A surface that mixes charge with grease is an awkward thing to bind. At this site on an archaeal protein, annotated as containing a putative pyridoxamine 5'-phosphate oxidase domain, arginines and glutamates lie among tryptophans, alanines and a methionine. A binder has to cover nonpolar patches without leaving nearby charges stripped of water and short of partners.

The target sequence: MTVNLTDRMKAWIEAMGCHLCVATPEGVPFVVLGRYAEVTGNGEVAFALAQDEAKVIAPVLSENPRVAFGVSRQGGIRAAYQFKGTGELLRSGQAFDAVSGRAREEKGIDTAAVLLVRLTELYCTKPGYEAGQRLDGMPPEELDAWERQRWKDVPRKRD

The starting design, a 63-residue minibinder: SMFNEEINVNEISDDQLFDLSAFYKYAVRHGDTESAAEGKALLDEVAEKFGDDPIVVEVLKNL

Modelled complex:
């Protein structure tokens, strides 16, 4: 089942650093900052991980493939989303080469591994009534409309 | 496109500016030349009108 993403979700994922969360089967959590993220397909996100990030993630992911990450706006309480899925580490091949090449070009990252996350769950994490609302499974047009309704309260003028 | 309906440059908020920059960068990376051109035009107008604003300077520097 494919998790649909809005253009805003895709743009936010690629524009922000995303804290990547993994956990051992015993529930011990680990967090790293995914500095480079790329939406690589319908319901897929790739993170280019440097050696220090891959060192933390790889052992945990080998025992539990579940991954979570989120996006939120800077500068206060903003609309936010949480993504969950399963991760695979790539250390070679066409997908690794393409993502690592762009990560080097755009961010200067020496990629040790590409974490490919296949999304399975999507949540609204905006504080308030809608916090925790499950969004995966919405058709694309319905999800777009839902998001537009939430963004009617765009923040005020600069002056 | 969504740029046209949601963004008045004269009244652009910090959140809208972030969205504008994120959409522009996404469009450029993924070869959406129409959206990239629309975003560029809006960002240029922001730079012309608010180029002294530190938040605007930082956003434009990170494009």
């Amino acid at each position: 089942m494919t998790v649909n993403l809005t253009d805003r979700m895709k743009a936010w994922i690629e524009a922000m650093g995303c804290h990547l969360c993994v956990a051992t089967p015993e529930g011990v959590p680990f967090v790293v900052l995914g500095r480079y993220a790329e939406v690589t397909g319908n319901g897929e996100v790739a993170f280019a991980l440097a050696q220090d990030e891959a060192k933390v993630i790889a052992p945990v992911l080998s025992e539990n493939p579940r991954v979570a990450f989120g996006v939120s706006r800077q500068g206060g309480i903003r609309a936010a989303y949480q993504f969950k899925g399963t991760g695979e580490l790539l250390r070679s091949g066409q997908a690794f080469d393409a993502v690592s090449g762009r990560a080097r070009e755009e961010k200067g990252i020496d990629t040790a591994a590409v974490l490919l996350v296949r999304l399975t769950e999507l949540y609204c994490t905006k504080p308030g009534y809608e916090a925790g609302q499950r969004l995966d499974g919405m058709p694309p047009e319905e999800l777009d409309a839902w998001e537009r309704q939430r963004w009617k309260d765009v923040p005020r003028k600069r002056d | 496109s969504m740029f046209n309906e949601e963004i008045n440059v004269n009244e652009i908020s910090d959140d809208q500016l972030f969205d504008l920059s994120a959409f522009y960068k996404y469009a450029v990376r993924h070869g959406d030349t129409e959206s990239a051109a629309e975003g560029k035009a809006l960002l240029d107008e922001v730079a012309e009108k608010f180029g002294d604003d530190p938040i605007v300077v930082e956003v434009l520097k990170n494009l």

The binder makes most of its contacts through its first helix, which runs from the target's loop residues R73 and R78, past helical A11 and E14, to the strand carrying Y36. All the structures and binding outcomes here are computed predictions, not laboratory measurements. Each variant is made from the running best, initially the starting design, and compared with it. Swaps always refer to binder residues.

The first variant combines Q16M and H30R, both in the first helix, and it ranks worse. Binder Q16 has no steady partner, while the methionine rests against target D153. Binder H30 packs on target E14 and hydrogen-bonds to it; arginine makes a salt bridge there instead and reaches the backbone of target V39. These look like reasonable contacts, so they don't explain the decline, and either swap could be responsible.

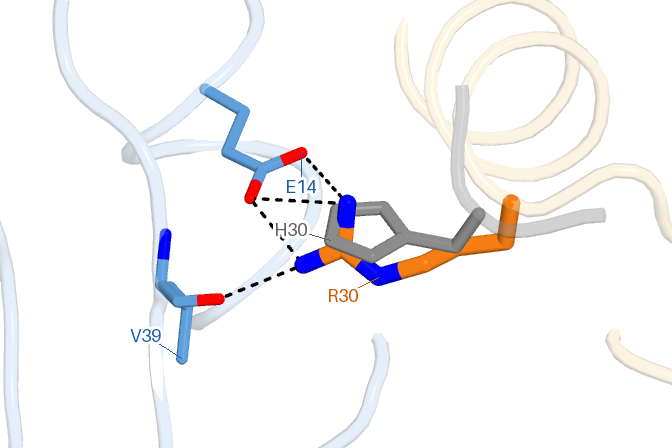
H30R beside target E14 and V39, with the old side chain in gray, the new one in orange and target residues in blue. In every panel, a dashed line is a polar contact in that particular model; the text goes by what most predictions agree on, which may be fewer bonds.

With E11D, in the loop before that helix, predicted affinity is about the same. The glutamate only grazes target R156 and K157, and the shorter aspartate holds no lasting contact. There seems to be little here to lose.

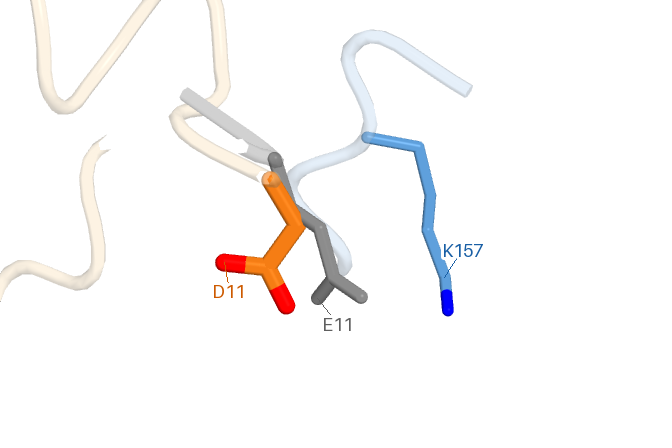
E11D with target K157.

Q16A, tried alone, also leaves computed binding roughly level. The alanine brushes target R73 and D153, where glutamine had no settled contact. The glutamine's amide apparently contributes little, and the starting design remains the running best.

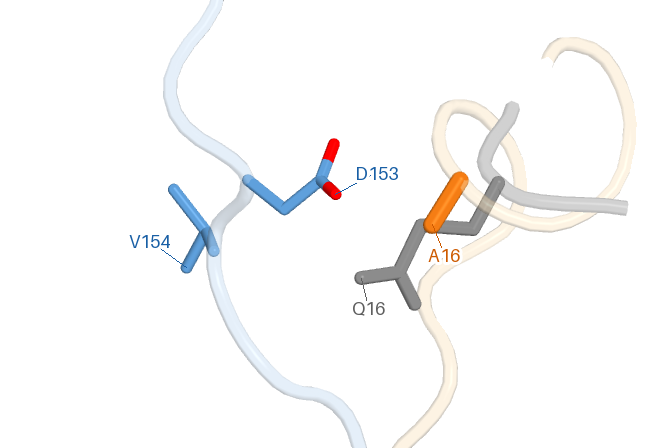
Q16A with target D153 and V154.

Pairing D14A with A22S, both in the first helix, makes the design less likely to bind, by the model. Binder position 14 gives up its salt bridge to target R158 and is left skimming target R73, while binder F50 also loses touch with R158. Serine at 22 still sits against target A11, but it brings a hydroxyl to a nonpolar contact. Either change could carry a cost.

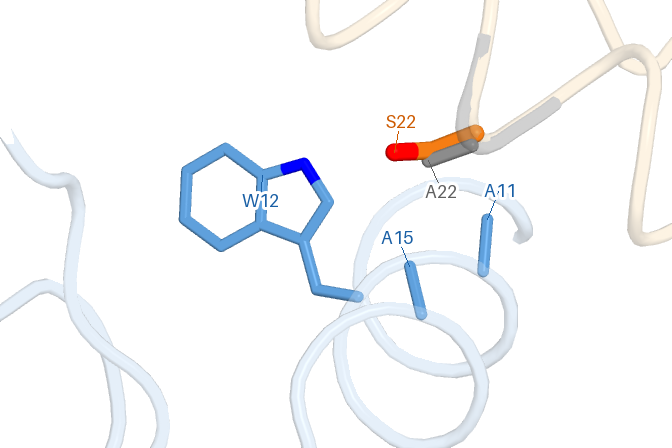
A22S with target A11, W12 and A15.

Next come A22E and, in the second helix, F50Y, and predicted affinity falls steeply. Before the swaps, binder A22 lies against target A11 and F50 against target R158. Afterward, the binder cannot be placed on the target with confidence. Forcing a long, charged side chain into an alanine-sized space is a plausible cause, though the tyrosine's added hydroxyl can't be ruled out.

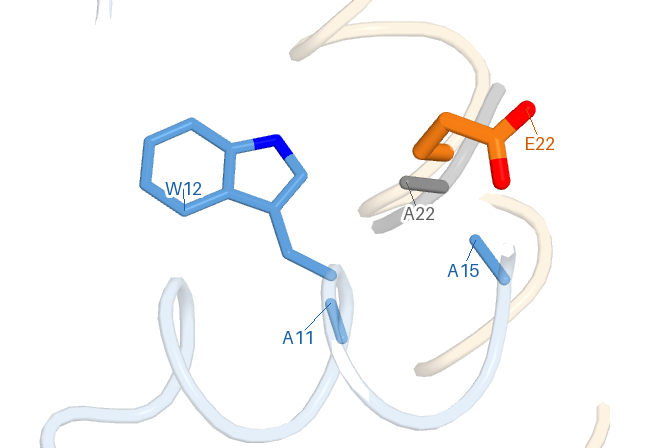
A22E with target A11, W12 and A15.

When N4K, in the opening loop, is combined with D14S, computed binding goes up. Binder N4 has no regular partner, but lysine forms a salt bridge with target D144. Serine at 14 gives up the bridge to target R158, making only glancing contact with it and with R73. Meanwhile, binder S13 settles against target K157, and binder F23 leaves target D7. The gain can't be assigned to one swap, but the aspartate's bridge is evidently dispensable in this setting. Both swaps go into the new running best.

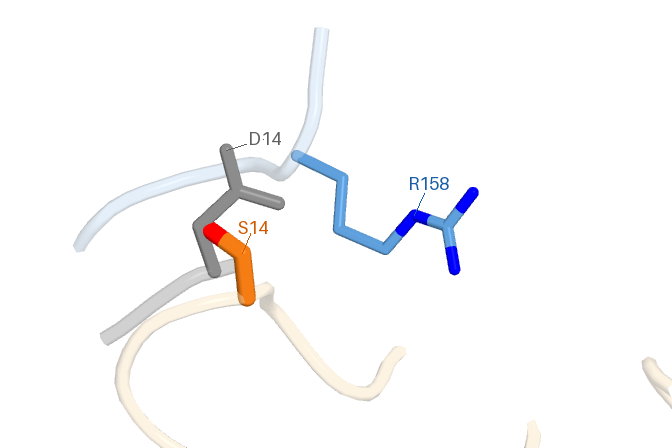
D14S with target R158.

F18Q, in the first helix, ranks far worse. The phenylalanine ring packs against target W12, M16 and R73, whereas glutamine merely brushes target Q74. Binder D15 also loses its salt bridge to target R78. An aromatic ring can cover both nonpolar side chains and the flank of an arginine, and a polar amide is probably a poor substitute.

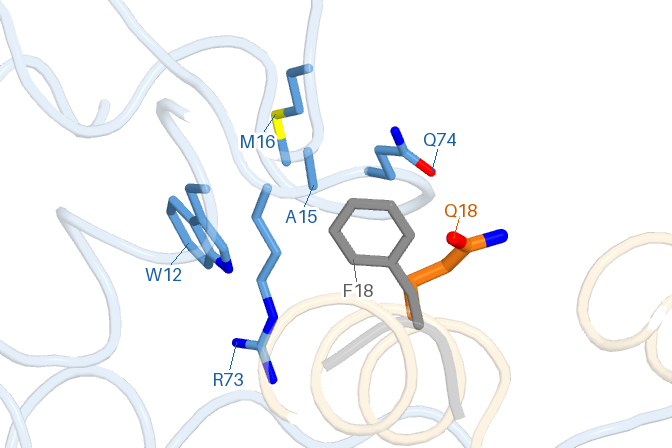
F18Q with target W12, A15, M16, R73 and Q74.

Computed binding also drops sharply with D15K and Y26F, both in the same helix. Binder D15 forms salt bridges with target R73 and R78 and a hydrogen bond with Q74; lysine only leans on R73. Phenylalanine at 26 keeps the tyrosine's contacts with target K10, A11 and E14 but misses V39, and binder F18 slips off target W12 and R73. Reversing a charge between arginines is the likelier culprit, although the missing hydroxyl isn't tested separately.

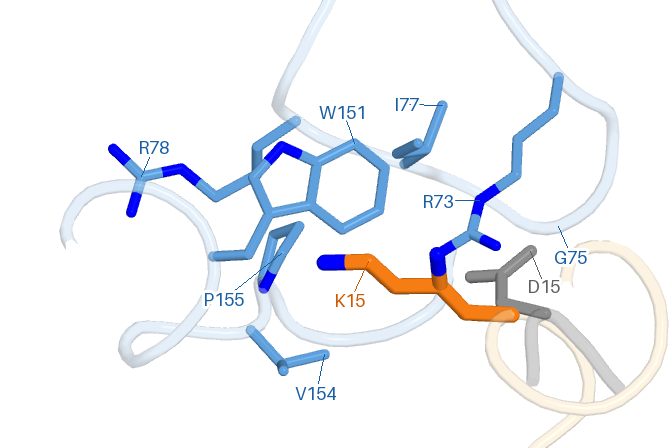
D15K with nearby target residues, including R73, R78 and W151.

The variant with D19Y and F23D is much less likely to bind, by the model, and yields no dependable binding pose. In the running best, binder D19 bridges to target R8, hydrogen-bonds to W12 and packs against W12 and W151. One helical turn along, binder F23 covers target R8 and A11. Tyrosine removes the charge from that network and adds bulk, while aspartate puts an acid near target D7. Either could be disruptive.

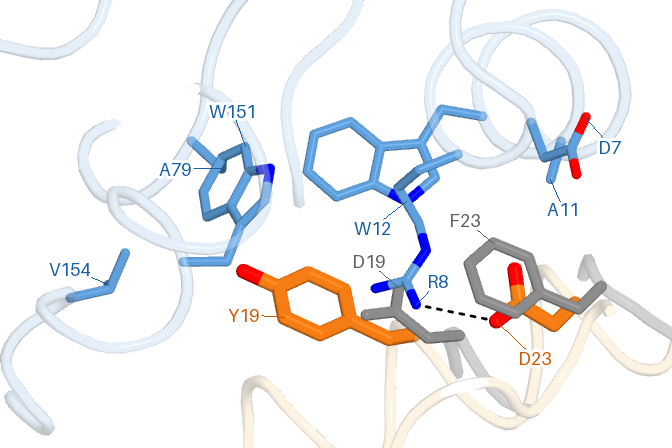
D19Y and F23D with nearby target residues, including D7, R8, A11, W12 and W151.

With D15L and A22V together, predicted affinity is far lower. Leucine trades the aspartate's polar bonds with target R73, Q74 and R78 for packing against W12, W151 and V154. Valine keeps alanine's contact with target A11 and adds target A15. The new nonpolar contacts don't make up for what is lost. Both variants that remove binder D15 fare badly, which suggests the acid matters, but valine's branched shape could also strain this tight spot in the helix.

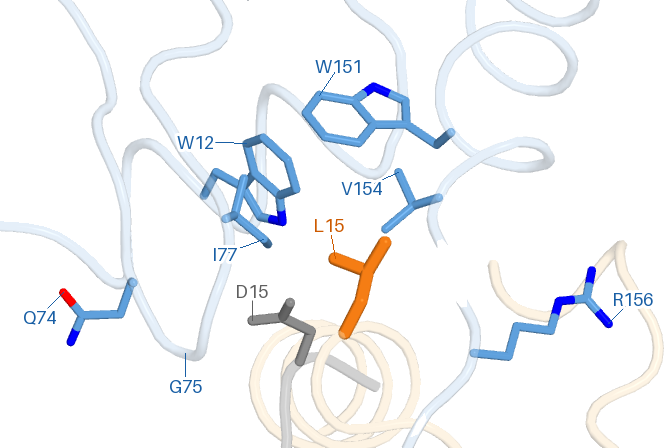
D15L with nearby target residues, including W12, Q74, W151 and V154.

F18L ranks worse too. Leucine packs against target Q74 and lets go of the ring's partners, W12, M16 and R73. Binder D15 and D19 gain contacts with target R73, without rescuing the design. The penalty is smaller than for glutamine, suggesting that nonpolar character helps but can't replace the ring's size and flat shape.

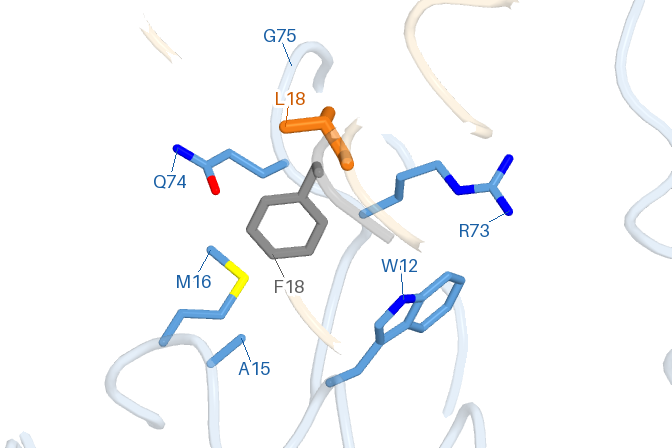
F18L with target W12, A15, M16, R73, Q74 and G75.

Further along the helix, H30F sends computed binding down a long way. Histidine packs against target E14 and hydrogen-bonds to it; with phenylalanine, the complex has no reliable pose. Both side chains are flat rings, but phenylalanine offers no hydrogen bond, so it may cover the glutamate without compensating it.

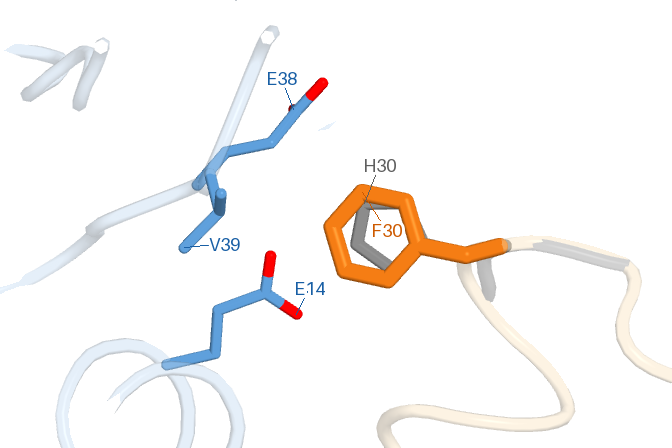
H30F laid onto the earlier design's pose, with target E14, E38 and V39.

Back in the opening loop, E5K lowers predicted affinity. The glutamate lies against target R148, while lysine forms a salt bridge with target D153. Binder D53 also picks up a bridge to target R156, and binder S13 leaves target K157. An acid may simply suit the neighborhood of R148 better, and new salt bridges are no guarantee of progress.

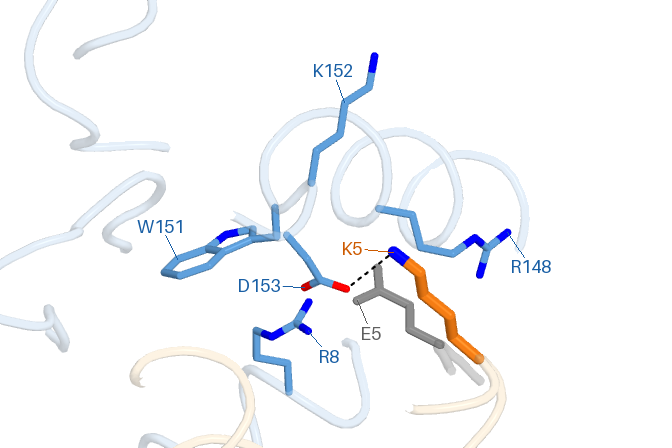
E5K with target R8, R148, W151, K152 and D153.

F18K ranks far below the running best. Lysine abandons the packing on target W12 and M16 and scarcely reaches R73. Binder D15 loses its bridge to target R73, though binder D19 gains one. As with glutamine and leucine, losing the ring is the likely problem, perhaps compounded here by a positive charge near an arginine.

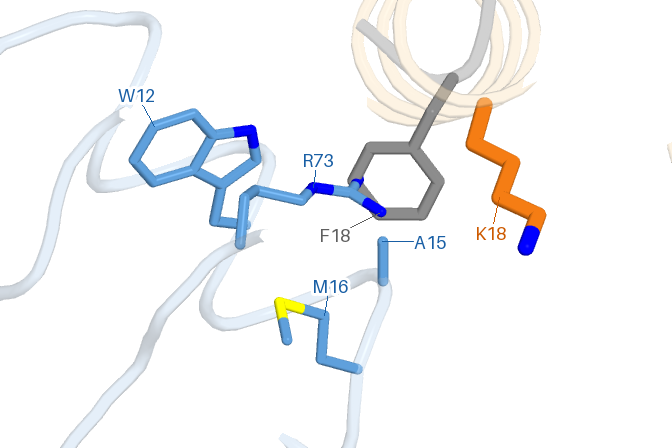
F18K with target W12, A15, M16 and R73.

With F23K, the design is more likely to bind, by the model. Lysine packs on target R8 and A11 just as phenylalanine does, although its charge sits close to that of R8. Binder D15 shifts to rest against target R73 and I77 and loses its bridge to R78, while binder D53 loses its own to target R158. The contacts don't explain the gain, but position 23 evidently needs no ring. This variant becomes the running best.

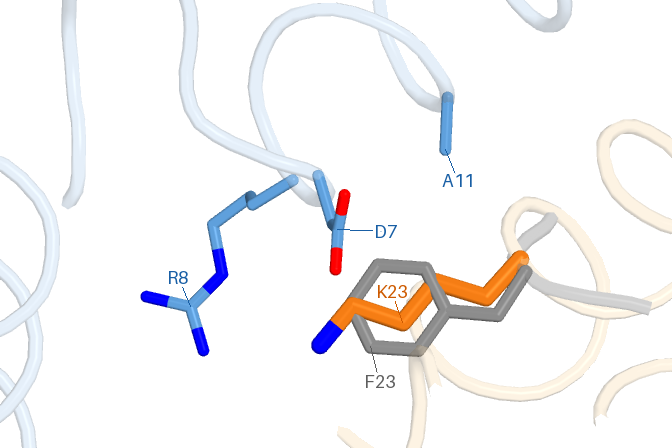
F23K with target D7, R8 and A11.

Predicted affinity rises with Q16E. The glutamine only skims target I77 and W151, whereas glutamate packs against target R78 and forms a salt bridge with it. Nearby, binder S14 gains a hydrogen bond to target Q74, binder D15 shifts its packing to R78, and binder D19 meets target W151. Glutamine and glutamate are nearly the same shape, and alanine made little difference in the starting design, so the charge is the likely benefit. It supplies R78 with the partner it lost in the previous step, and Q16E joins the running best.

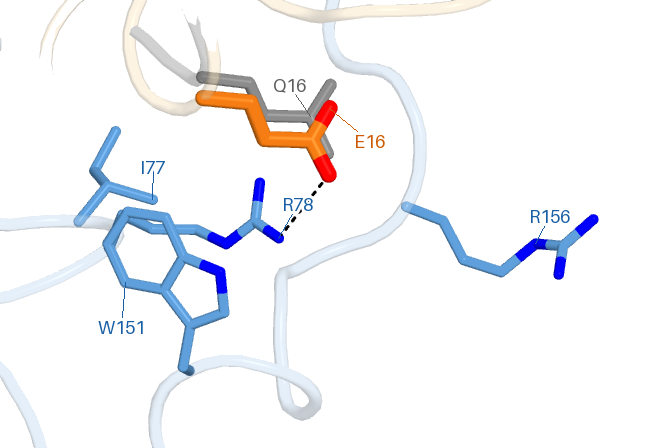
Q16E with target I77, R78, W151 and R156.

S14Y leaves computed binding about where it is. Binder S14 hydrogen-bonds to target R73 and Q74, while tyrosine only grazes R73. Those bonds apparently count for little, and the serine stays.

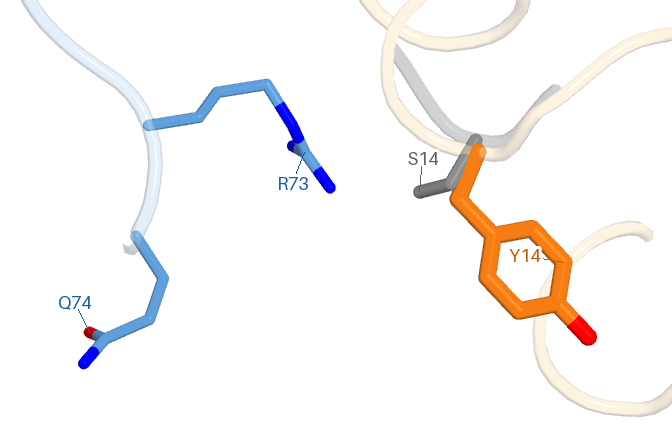
S14Y with target R73 and Q74.

The overall best carries N4K, D14S, Q16E and F23K. It ranks far better than the start, and its interface is predicted with confidence, although the bridge from binder K4 to target D144 no longer appears in it.

The final sequence: SMFKEEINVNEISSDELFDLSAKYKYAVRHGDTESAAEGKALLDEVAEKFGDDPIVVEVLKNL

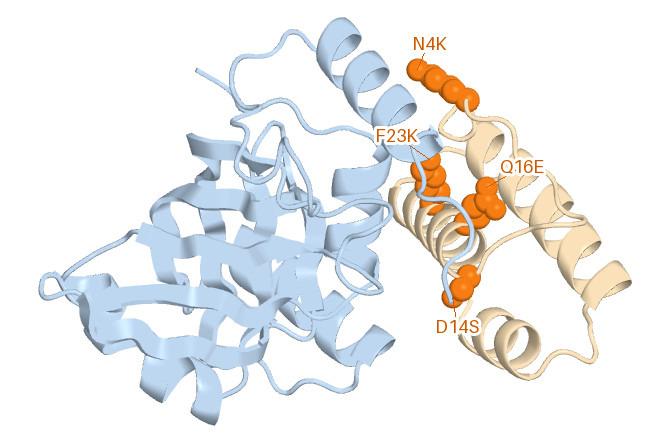
The final complex, with the target in pale blue, the binder in pale orange and side chains that differ from the start as orange spheres.

What the predictions favor against this target is a helix with well-placed acids around an aromatic anchor. The clearest evidence is for phenylalanine at binder position 18, against target W12, M16 and R73, for glutamate at 16, facing target R78, and for histidine over phenylalanine at 30, beside target E14. Glutamate is also preferred to lysine at loop position 5, which ends up bridging to target R8.

Paired swaps argue less firmly for keeping binder D15 by target R73, binder D19 by target R8 and W12, and a small alanine at 22 against target A11. Binder Y26 and R29 complete the interface around target E14, though Y26 is never changed alone and R29 is never changed at all. Binder positions 11 and 14 look more forgiving, and at 23 lysine outranks phenylalanine. The moves to avoid, by the model, are removing the ring at 18, reversing or stripping the acids that face the target's arginines, crowding position 22, and covering target E14 with a side chain at 30 that cannot hydrogen-bond.